An antibody Fv on a GIY-YIG nuclease family protein: questions and answers about its interface

What are the two partners? The target is a GIY-YIG nuclease family protein from Alphaproteobacteria, and its sequence, possibly one domain of the whole, is: MRRWHKPIPLSKLHAGRVPDTPGVFVLLEDEGNLASVLKISPARSLKRSFERELDPPAGYQPAYPSALMFFETFSEVAEAERLLNEYKRRHGRNPALNSPY
The binder is an antibody Fv, a heavy-chain and a light-chain variable domain, and the starting design reads: VH: QVQLQETGGGLVQPGASMKLSCKASGFTISTYPIYWVRQRPGQGLEWVAWIRHGGGRTDYNDKVKGRATITRDTSSNTAYLQMSSLTSEDTAVYYCARNGLGGQYWGQGTTVTVSS VL: DIVLTQTPLTLPVSPGQRATISCRASQSLLYNGNNFLQWYQQKPGQPPKLLVYWASNLASGVPARFSGSGSGTDFTLTIHPVEPEDFATYFCQQGHSGPLTFGGGTKLEIK

Predicted structure:
């Protein structure tokens, strides 16, 4: 079982709580609801990814995350793929902020 | 049910100012980005301005930068577009819009006619 | 500004046929693994309706005969088969960078 860090509010006040390490992150619609998954993504740097997610492009987005949770790993691509496959198997689709394929 | 309603259009003189309203229902105006998009008669769509959710960062089309201001008021649950120094190039239907899960919500539009 | 060039300007098709509309961006629309290109349908007197977001994601309630494809700078909206209610004007729109921009539109007309 992977050791998830608690959800962190998606704001620049909390950026210091995110390590500059590889890992997998999950964007949540609701910080208090771990099932409210909007995105599952690998990151070469969790901190840089957190900062990028604070300032999305101005254009269309299907949903607006409020929190991010993560775990650190050097196998971030493989781990994210496993989690996405698991999510797709359970829900019949990728999370709303992921690519559909 | 999420709805948006634009008001404040009408006939205005060149050089005048206008203030358009976008009344929201079914959600809190500050929790989603709000967009203003216009369409000149017989023309395509043109983005005018947006205000980001949360902290309220704004951005504007270069054609209106310096004479347009987008704001919102959570107490009335309404977003506003103010524009000054209007010209005939500003004659259009003005829409407000909000994103949603797998979709978008648009108002019906309000028409602004700038004529001498 | 990112310029979006749509072709063709007018597309005559018969119901039951395939319609293909192209949108080319002056810069890549790829950001953080997604292509920030939308497709809209607009009928006279109505606001635009979102059909496709992020190049290939079908918006909720949009029939499966609509599909989007492409990446980077070249994007396509396909309608197959064309139904009578699909005759309308279609716009691509980029959400990658401000200012947000739309293509000039493609009018789908009955042949």
């Amino acid at each position: 079982m992977r050791r998830w860090h608690k959800p962190i509010p998606l704001s620049k006040l909390h950026a210091g709580r995110v390590p500059d390490t590889p890992g997998v992150f999950v964007l949540l619609e609701d910080e208090g609801n771990l099932a409210s998954v909007l995105k599952i993504s690998p990151a070469r740097s969790l901190k840089r990814s957190f900062e990028r997610e604070l300032d999305p492009p101005a254009g269309y987005q299907p949903a607006y995350p409020s929190a991010l949770m993560f775990f650190e790993t050097f196998s971030e691509v493989a781990e994210a793929e496993r989690l996405l496959n698991e999510y797709k198997r359970r829900h019949g689709r990728n999370p709303a902020l992921n690519s559909p394929y | 049910q999420v709805q948006l309603q634009e008001t404040g259009g009408g006939l205005v003189q060149p050089g005048a100012s206008m203030k358009l309203s976008c009344k929201a229902s079914g959600f809190t105006i500050s929790t989603y980005p709000i967009y203003w998009v216009r369409q000149r008669p017989g023309q395509g769509l043109e983005w005018v301005a947006w205000i980001r959710h949360g902290g309220g960062r704004t951005d504007y089309n270069d054609k209106v930068k310096g004479r347009a201001t987008i704001t919102r008021d959570t107490s009335s649950n309404t977003a506003y577009l103010q524009m000054s120094s209007l010209t005939s190039e500003d004659t259009a239907v003005y829409y407000c819009a909000r994103n949603g899960l797998g979709g978008q919500y648009w108002g019906q539009g309000t028409t602004v006619t700038v004529s001498s | 500004d990112i310029v979006l060039t749509q072709t063709p300007l007018t597309l005559p098709v018969s119901p039951g046929q395939r319609a293909t509309i192209s949108c080319r961006a002056s810069q890549s629309l790829l950001y953080n693994g997604n292509n920030f290109l939308q497709w809209y349908q607009q009928k006279p007197g109505q606001p635009p309706k979102l059909l496709v977001y992020w190049a290939s994601n079908l918006a909720s309630g949009v029939p499966a005969r609509f599909s989007g494809s492409g990446s980077g700078t070249d994007f396509t909206l396909t309608i197959h088969p064309v139904e009578p209610e699909d005759f309308a004007t279609y716009f691509c729109q980029q959400g990658h960078s401000g200012p947000l921009t739309f293509g000039g539109g493609t009018k789908l007309e009955i042949k």

Where does the binder sit? Mostly on a target loop running from D55 to P65, rich in proline and aromatic residues, with help from the neighboring helix residues R52 to L54 and the tail near P100. Heavy-chain Y32, P33 and H53 pack on target Y64, while heavy-chain R52 and R57 form salt bridges with target D55. Heavy-chain N99 packs on target Y60 and Y64 and hydrogen-bonds to Y64. From the light chain, Y31 and F36 pack on target P57, W54 reaches Y60 to P62, and G95 pairs backbone to backbone with G59. Binder residues are numbered sequentially along each chain.

How are the answers known? Structures and binding effects alike are computed from modelled interfaces, not measured, so whether any of these designs really binds is unknown. Each mutant is compared with the parent, the best design so far, and takes its place only if its predicted affinity is higher.

What happens if heavy-chain N99, in CDR-H3, becomes proline (N99->P) in the starting design? Predicted affinity is far lower, and the parent stays. N99 packs on target Y60 and Y64 and hydrogen-bonds to Y64; the mutant yields no reliable modelled placement. Proline's side chain cannot hydrogen-bond, which probably contributes.

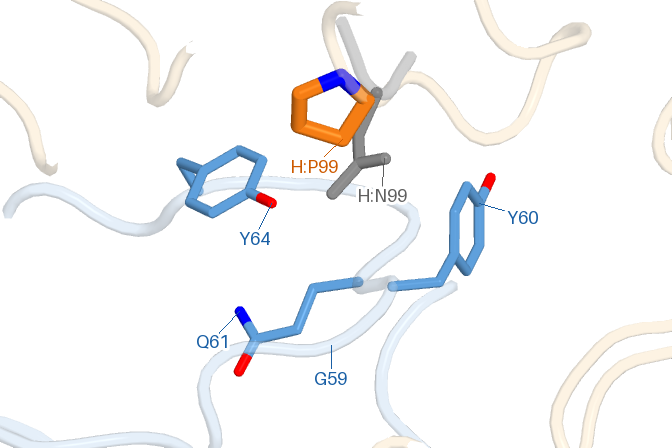
Heavy-chain N99->P laid onto the parent's pose, with the old side chain in gray, the new one in orange and target G59, Y60, Q61 and Y64 in blue. In every panel, a dashed line is a polar contact in that particular model; the text counts only contacts that most of the models share.

Could threonine serve at the same position, as heavy-chain N99->T? Here predicted affinity is lower, though not as drastically, and the parent is kept. Again the modelled interface is too uncertain to read contacts from. Threonine is polar, but its hydroxyl may be an incomplete substitute for asparagine's amide.

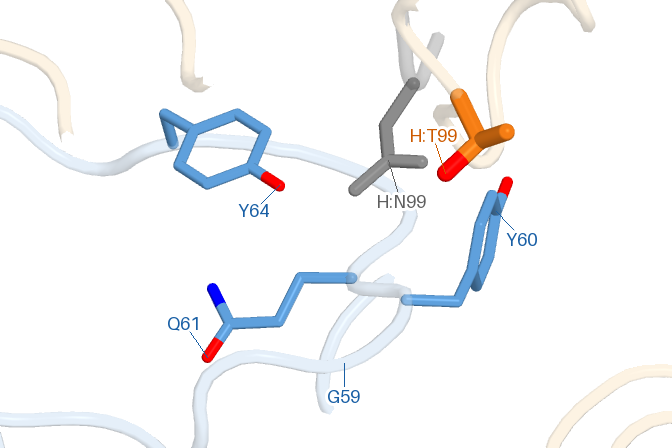
Heavy-chain N99->T laid onto the parent's pose, with target G59, Y60, Q61 and Y64.

What does a hydroxyl do on the light chain, where F36 of CDR-L1 becomes tyrosine (F36->Y)? Predicted affinity is higher, and this mutant becomes the parent. Both side chains pack on target P57, so the listed contact does not change. The ring is retained, and the added polarity may suit this spot.

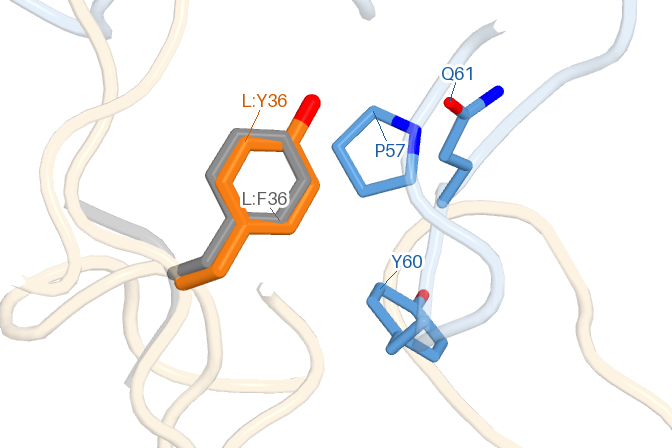
Light-chain F36->Y, with target P57, Y60 and Q61.

And if light-chain P99, in CDR-L3, is exchanged for threonine (P99->T)? The result is again higher predicted affinity, and the replacement is carried forward. P99 has no lasting contact with the target, and T99 only grazes A58. Nearby, light-chain S97 gains a backbone-to-backbone hydrogen bond with A58, Y36 packs on G59, and heavy-chain W50 packs on P57, while light-chain L100 loses G59. The benefit may therefore come more from these neighbors than from T99 itself.

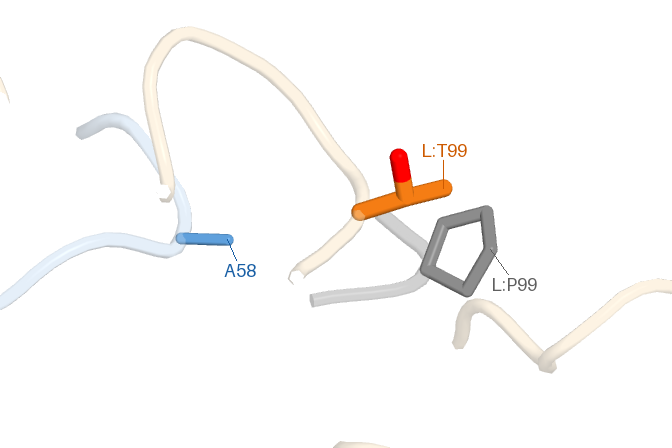
Light-chain P99->T, with target A58.

How does the parent respond to two replacements together, heavy-chain Y35->I in CDR-H1 and light-chain Q38->Y in CDR-L1? Predicted affinity falls far below the parent's, so neither is kept. Y35 packs on target A58 and its side chain hydrogen-bonds to that residue's backbone; I35 has no steady contact. Y38 does gain something, packing on G59 and Y60 and bonding to the backbone of Y60, where Q38 only packs on Y60. But the pose shifts, and heavy-chain N99 loses its hydrogen bond to Y64. Isoleucine's inability to hydrogen-bond is a likely part of the cost, though the pair does not show which replacement matters more.

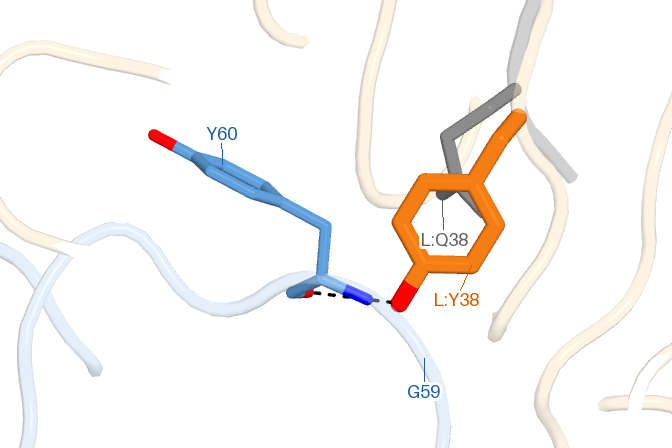
Light-chain Q38->Y, with target G59 and Y60.

Does a side chain help at heavy-chain G54, in CDR-H2, when it becomes asparagine (G54->N)? Predicted affinity is about the same, and the parent remains. G54 makes no steady contact, whereas the N54 side chain hydrogen-bonds to the backbone of target L54. The new bond may simply be too small a gain to register.

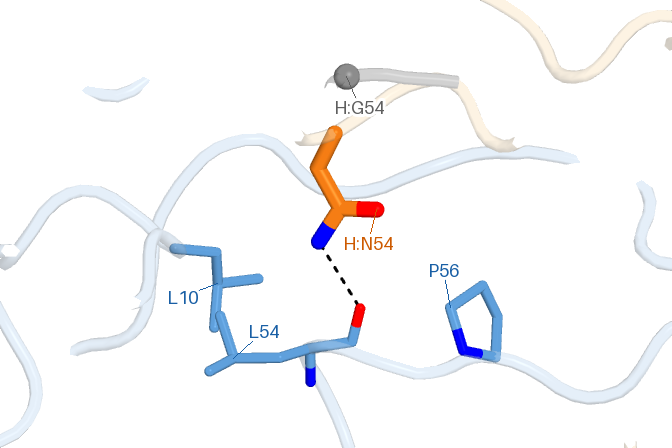
Heavy-chain G54->N, with target L10, L54 and P56.

What if that G54->N comes with heavy-chain T31->S, in CDR-H1? This double mutant also matches the parent closely in predicted affinity and is not carried forward. S31 brushes target Y64 just as T31 does, and N54 now only skims target L10 and L54. Serine and threonine are both small and hydroxyl-bearing, which fits the lack of change.

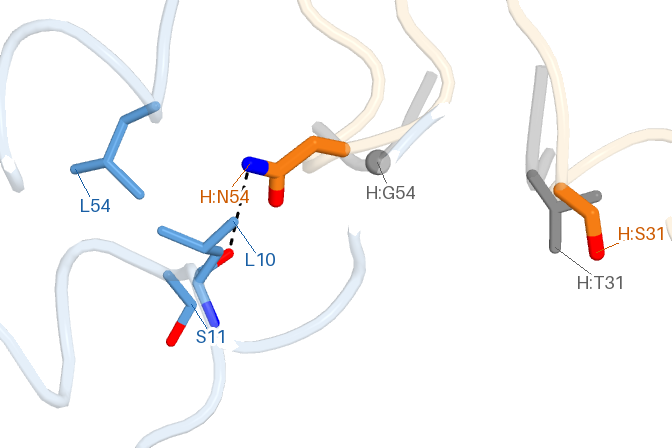
Heavy-chain G54->N and T31->S, with target L10, S11 and L54.

Suppose instead that G54->N is joined by its neighbor, heavy-chain G55->D? Now predicted affinity is higher, and both replacements enter the parent. The N54 side chain hydrogen-bonds to the backbones of target L10 and L54, and D55 lightly touches L54. Heavy-chain R57 also bonds to the backbone of L54 and W50 packs on P56, though light-chain W54 gives up packing on L97. Since G54->N alone changes little, the gain seems to need D55, either by itself or in combination; D55 alone is not tested.

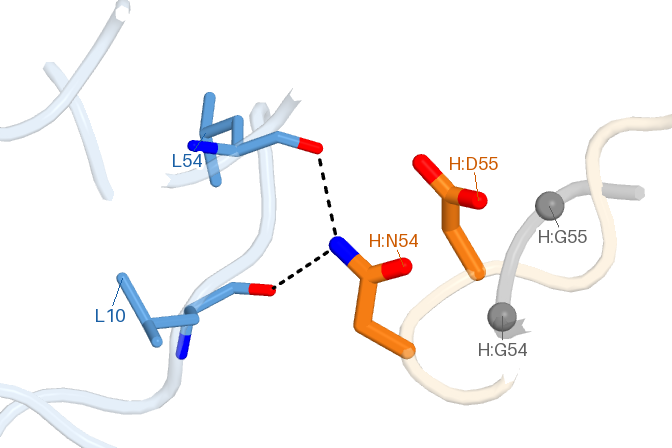
Heavy-chain G54->N and G55->D, with target L10 and L54.

What follows from heavy-chain T31->G together with light-chain S97->N, in CDR-L3? The pair gives lower predicted affinity and is dropped. G31 loses the faint touch on target Y64, while N97 keeps the backbone-to-backbone hydrogen bond with A58 that S97 makes. Light-chain W54 even regains packing on L97. Losing a side chain at position 31 may matter, but the contacts explain little and the two effects cannot be separated.

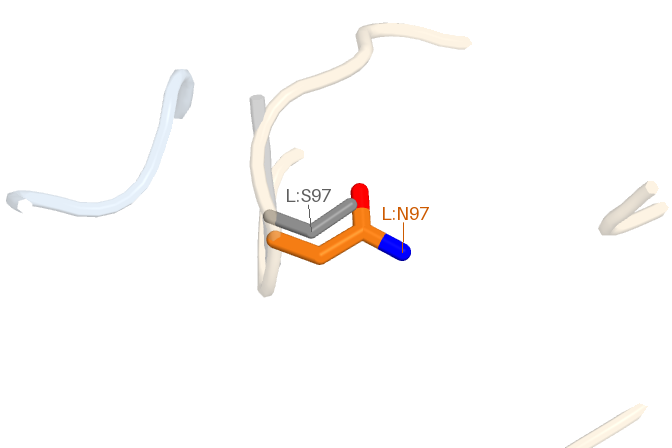
Light-chain S97->N, with no target residue close enough to be drawn.

Can the region facing target Y64 take heavy-chain Y32->N and N99->T at once? Predicted affinity is far lower, leaving the parent in place. Y32 packs on Y64, but N32 merely brushes it, as might be expected when an aromatic ring is removed. T99 is modelled with the same packing on Y60 and Y64 and the same hydrogen bond to Y64 as N99. Heavy-chain Y35 moves its contacts from A58 to G59, and G102 loses its backbone bond to Y60. N99->T also scored lower alone, so the whole drop cannot be assigned to Y32.

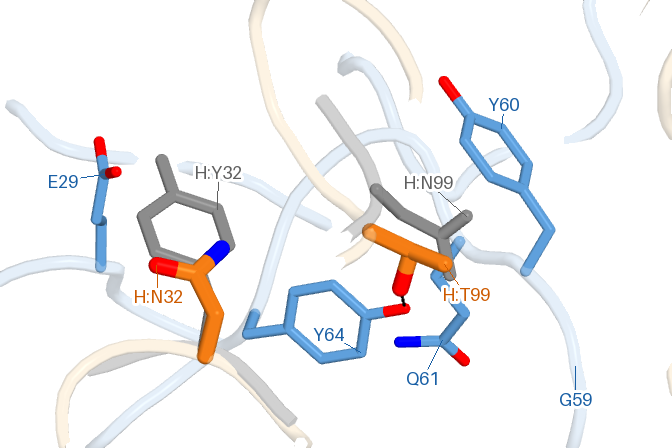
Heavy-chain N99->T and Y32->N, with target E29, G59, Y60, Q61 and Y64.

Would a nonpolar side chain do at that position, as heavy-chain N99->V? No: predicted affinity is far lower, and the parent holds. V99 loses N99's packing on Y60 and Y64 and its hydrogen bond to Y64, and only grazes P62. The pose shifts, taking heavy-chain Y32 off Y64 and Y35 off A58, while W50 and R52 move onto Y64. Valine's side chain cannot hydrogen-bond, a plausible reason for the loss.

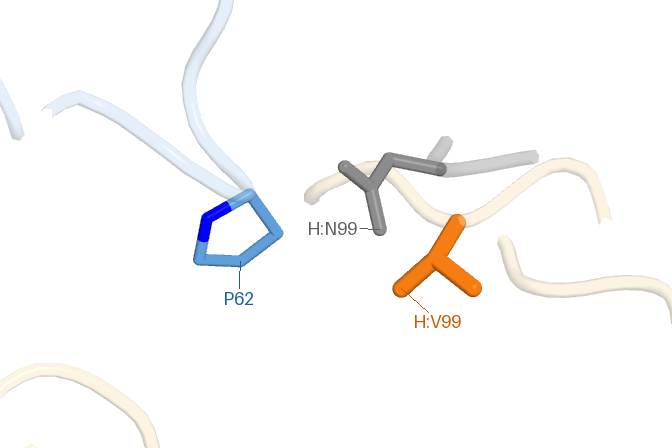
Heavy-chain N99->V, the old binder laid onto the new pose, with target P62.

What does a negative charge do at heavy-chain N54, when it becomes aspartate (N54->D)? This mutant has far lower predicted affinity and is set aside. The hydrogen bonds from N54 to the backbones of target L10 and L54 vanish, and D54 has no steady contact. Heavy-chain W50 loses P56 and P57, and H53 loses its bond to the backbone of P65. Two adjacent acids in the binder, D54 and D55, close to the acidic target residue D55, may repel.

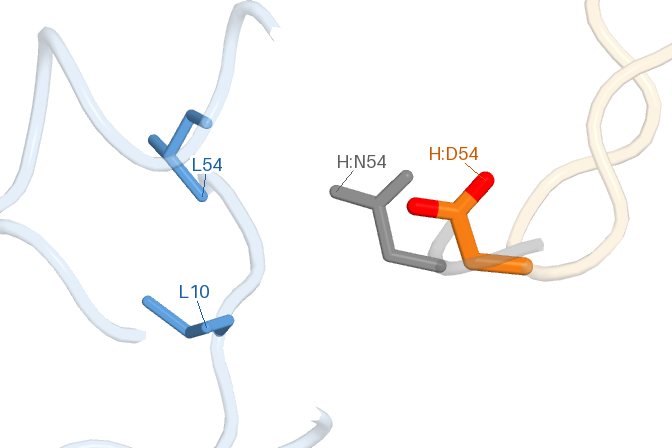
Heavy-chain N54->D, with target L10 and L54.

How much room is there at light-chain G95, in CDR-L3, if it becomes arginine (G95->R)? Predicted affinity drops far below the parent's, and G95 is retained. G95 pairs backbone to backbone with target A58 and G59; R95 pairs with Y60 instead and packs on it. The pose shifts, and although heavy-chain N99, G100 and L101 find new hydrogen bonds, Y32 loses Y64 and Y35 loses A58. A long side chain is probably hard to fit here.

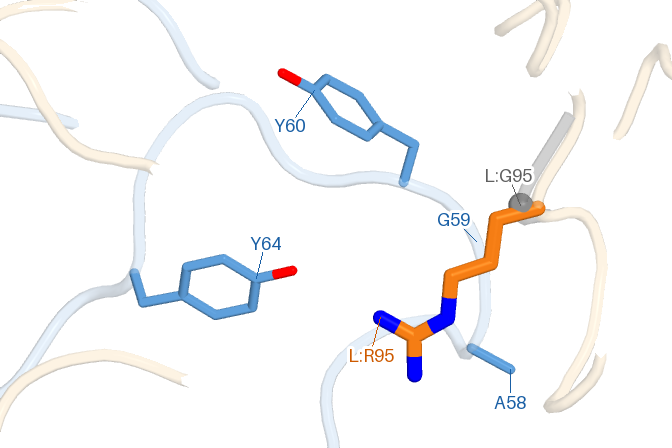
Light-chain G95->R, the old binder laid onto the new pose, with target A58, G59, Y60 and Y64.

Is the same true of another CDR-L3 glycine, light-chain G98, replaced by leucine (G98->L)? Here predicted affinity is about the same, and the parent is unchanged. G98 just touches A58; L98 lightly touches D55 and A58. Heavy-chain R52 gains a bond to the backbone of P56, while H53 and R57 lose theirs to P65 and L54. These gains and losses may roughly cancel.

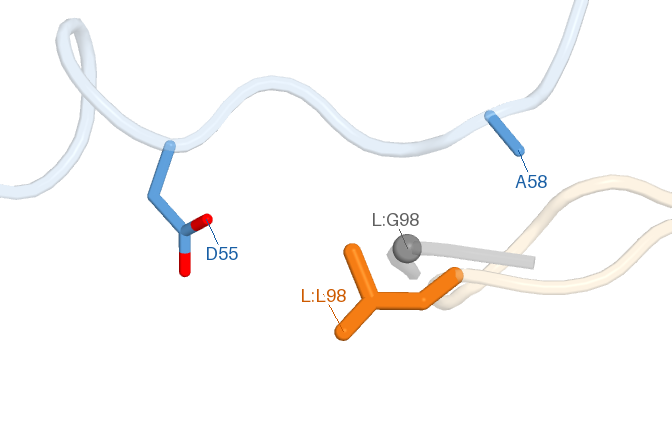
Light-chain G98->L, with target D55 and A58.

What if light-chain Y36 gives up its ring for an acid (Y36->D)? Predicted affinity barely moves, and the parent keeps its tyrosine. Y36 packs on P57 and G59 and hydrogen-bonds to Q61, whereas D36 only skims P57 to Y60. Heavy-chain N99 gains a bond to the backbone of G59, and light-chain W54 packs on Y60. Those gains may compensate, but the contacts do not fully explain so small an effect.

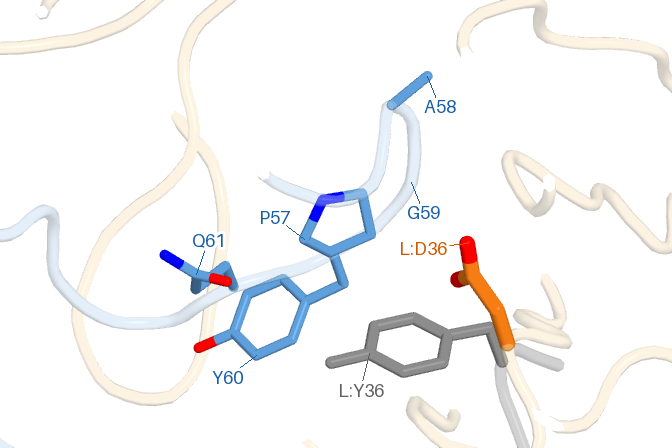
Light-chain Y36->D, with target P57, A58, G59, Y60 and Q61.

Can the tip of CDR-H3 change, with heavy-chain G100->K and L101->V together? The pair brings far lower predicted affinity and is rejected. K100 keeps the backbone hydrogen bond to Y60 that G100 makes, but V101 loses L101's backbone-to-backbone bond with P62 and only grazes Y60 and P62. That lost bond may contribute, yet the share of each replacement is unknown.

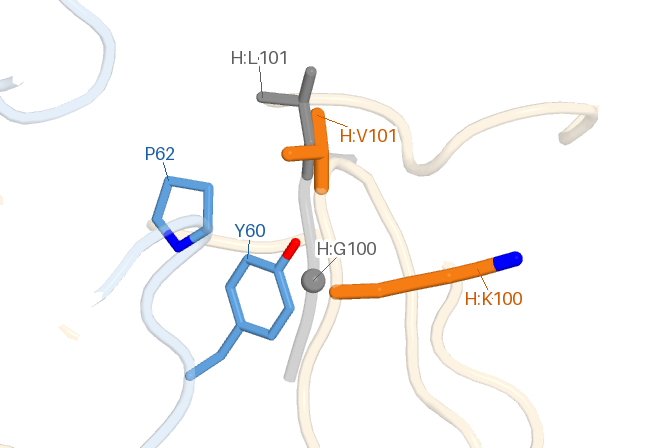
Heavy-chain L101->V and G100->K, with target Y60 and P62.

And does light-chain G95 accept the opposite charge, as G95->E? Predicted affinity is far lower, and the parent stands. G95's backbone pairing with A58 and G59 has no trustworthy counterpart, because the mutant's modelled placement is unreliable. Arginine and glutamate both fare badly here, so size seems a likelier problem than the sign of the charge.

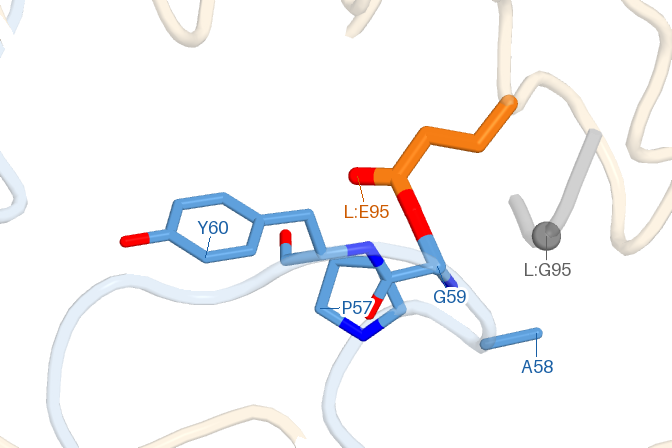
Light-chain G95->E, with target P57, A58, G59 and Y60.

Which design ends up best? It is the one carrying light-chain F36->Y and P99->T with heavy-chain G54->N and G55->D, and its predicted affinity is far higher than the starting design's. Its full sequence is: VH: QVQLQETGGGLVQPGASMKLSCKASGFTISTYPIYWVRQRPGQGLEWVAWIRHNDGRTDYNDKVKGRATITRDTSSNTAYLQMSSLTSEDTAVYYCARNGLGGQYWGQGTTVTVSS VL: DIVLTQTPLTLPVSPGQRATISCRASQSLLYNGNNYLQWYQQKPGQPPKLLVYWASNLASGVPARFSGSGSGTDFTLTIHPVEPEDFATYFCQQGHSGTLTFGGGTKLEIK

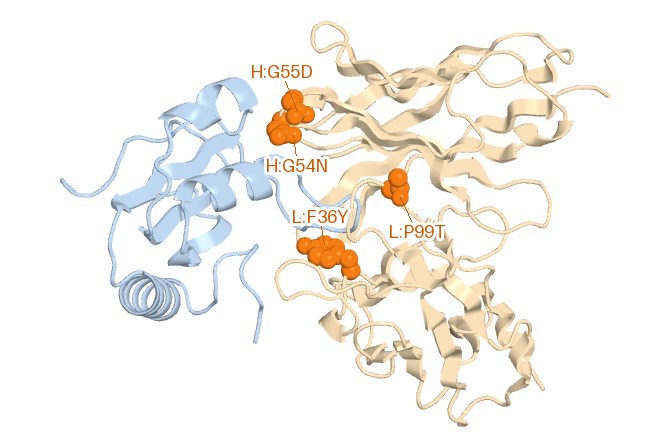
The whole final complex, with the target in pale blue, the binder in pale orange and the side chains that differ from the start as orange spheres.

What does this target want from a binder? The predictions favor a close fit around the loop from D55 to P65. At heavy-chain 99 they favor asparagine, a polar side chain able to pack on Y60 and bond to Y64; proline, threonine and valine all score lower. At light-chain 95 they favor glycine, whose backbone pairs with A58 and G59, and they disfavor large charged side chains; small ones are untested.

At heavy-chain 54, neutral asparagine can bond to the backbones of L10 and L54, but it helps only alongside D55, and aspartate there is best avoided. At light-chain 36, tyrosine is preferred to phenylalanine, yet aspartate does about as well, so a ring is not strictly required. Threonine is favored over proline at light-chain 99, and light-chain 98 tolerates leucine.

Other lessons are less certain because replacements came in pairs. Keeping aromatic residues at heavy-chain 32 and 35, and G100 and L101 in CDR-H3, looks prudent. The salt bridges from heavy-chain R52 and R57 to target D55 suggest a place for positive charge, though neither arginine was varied.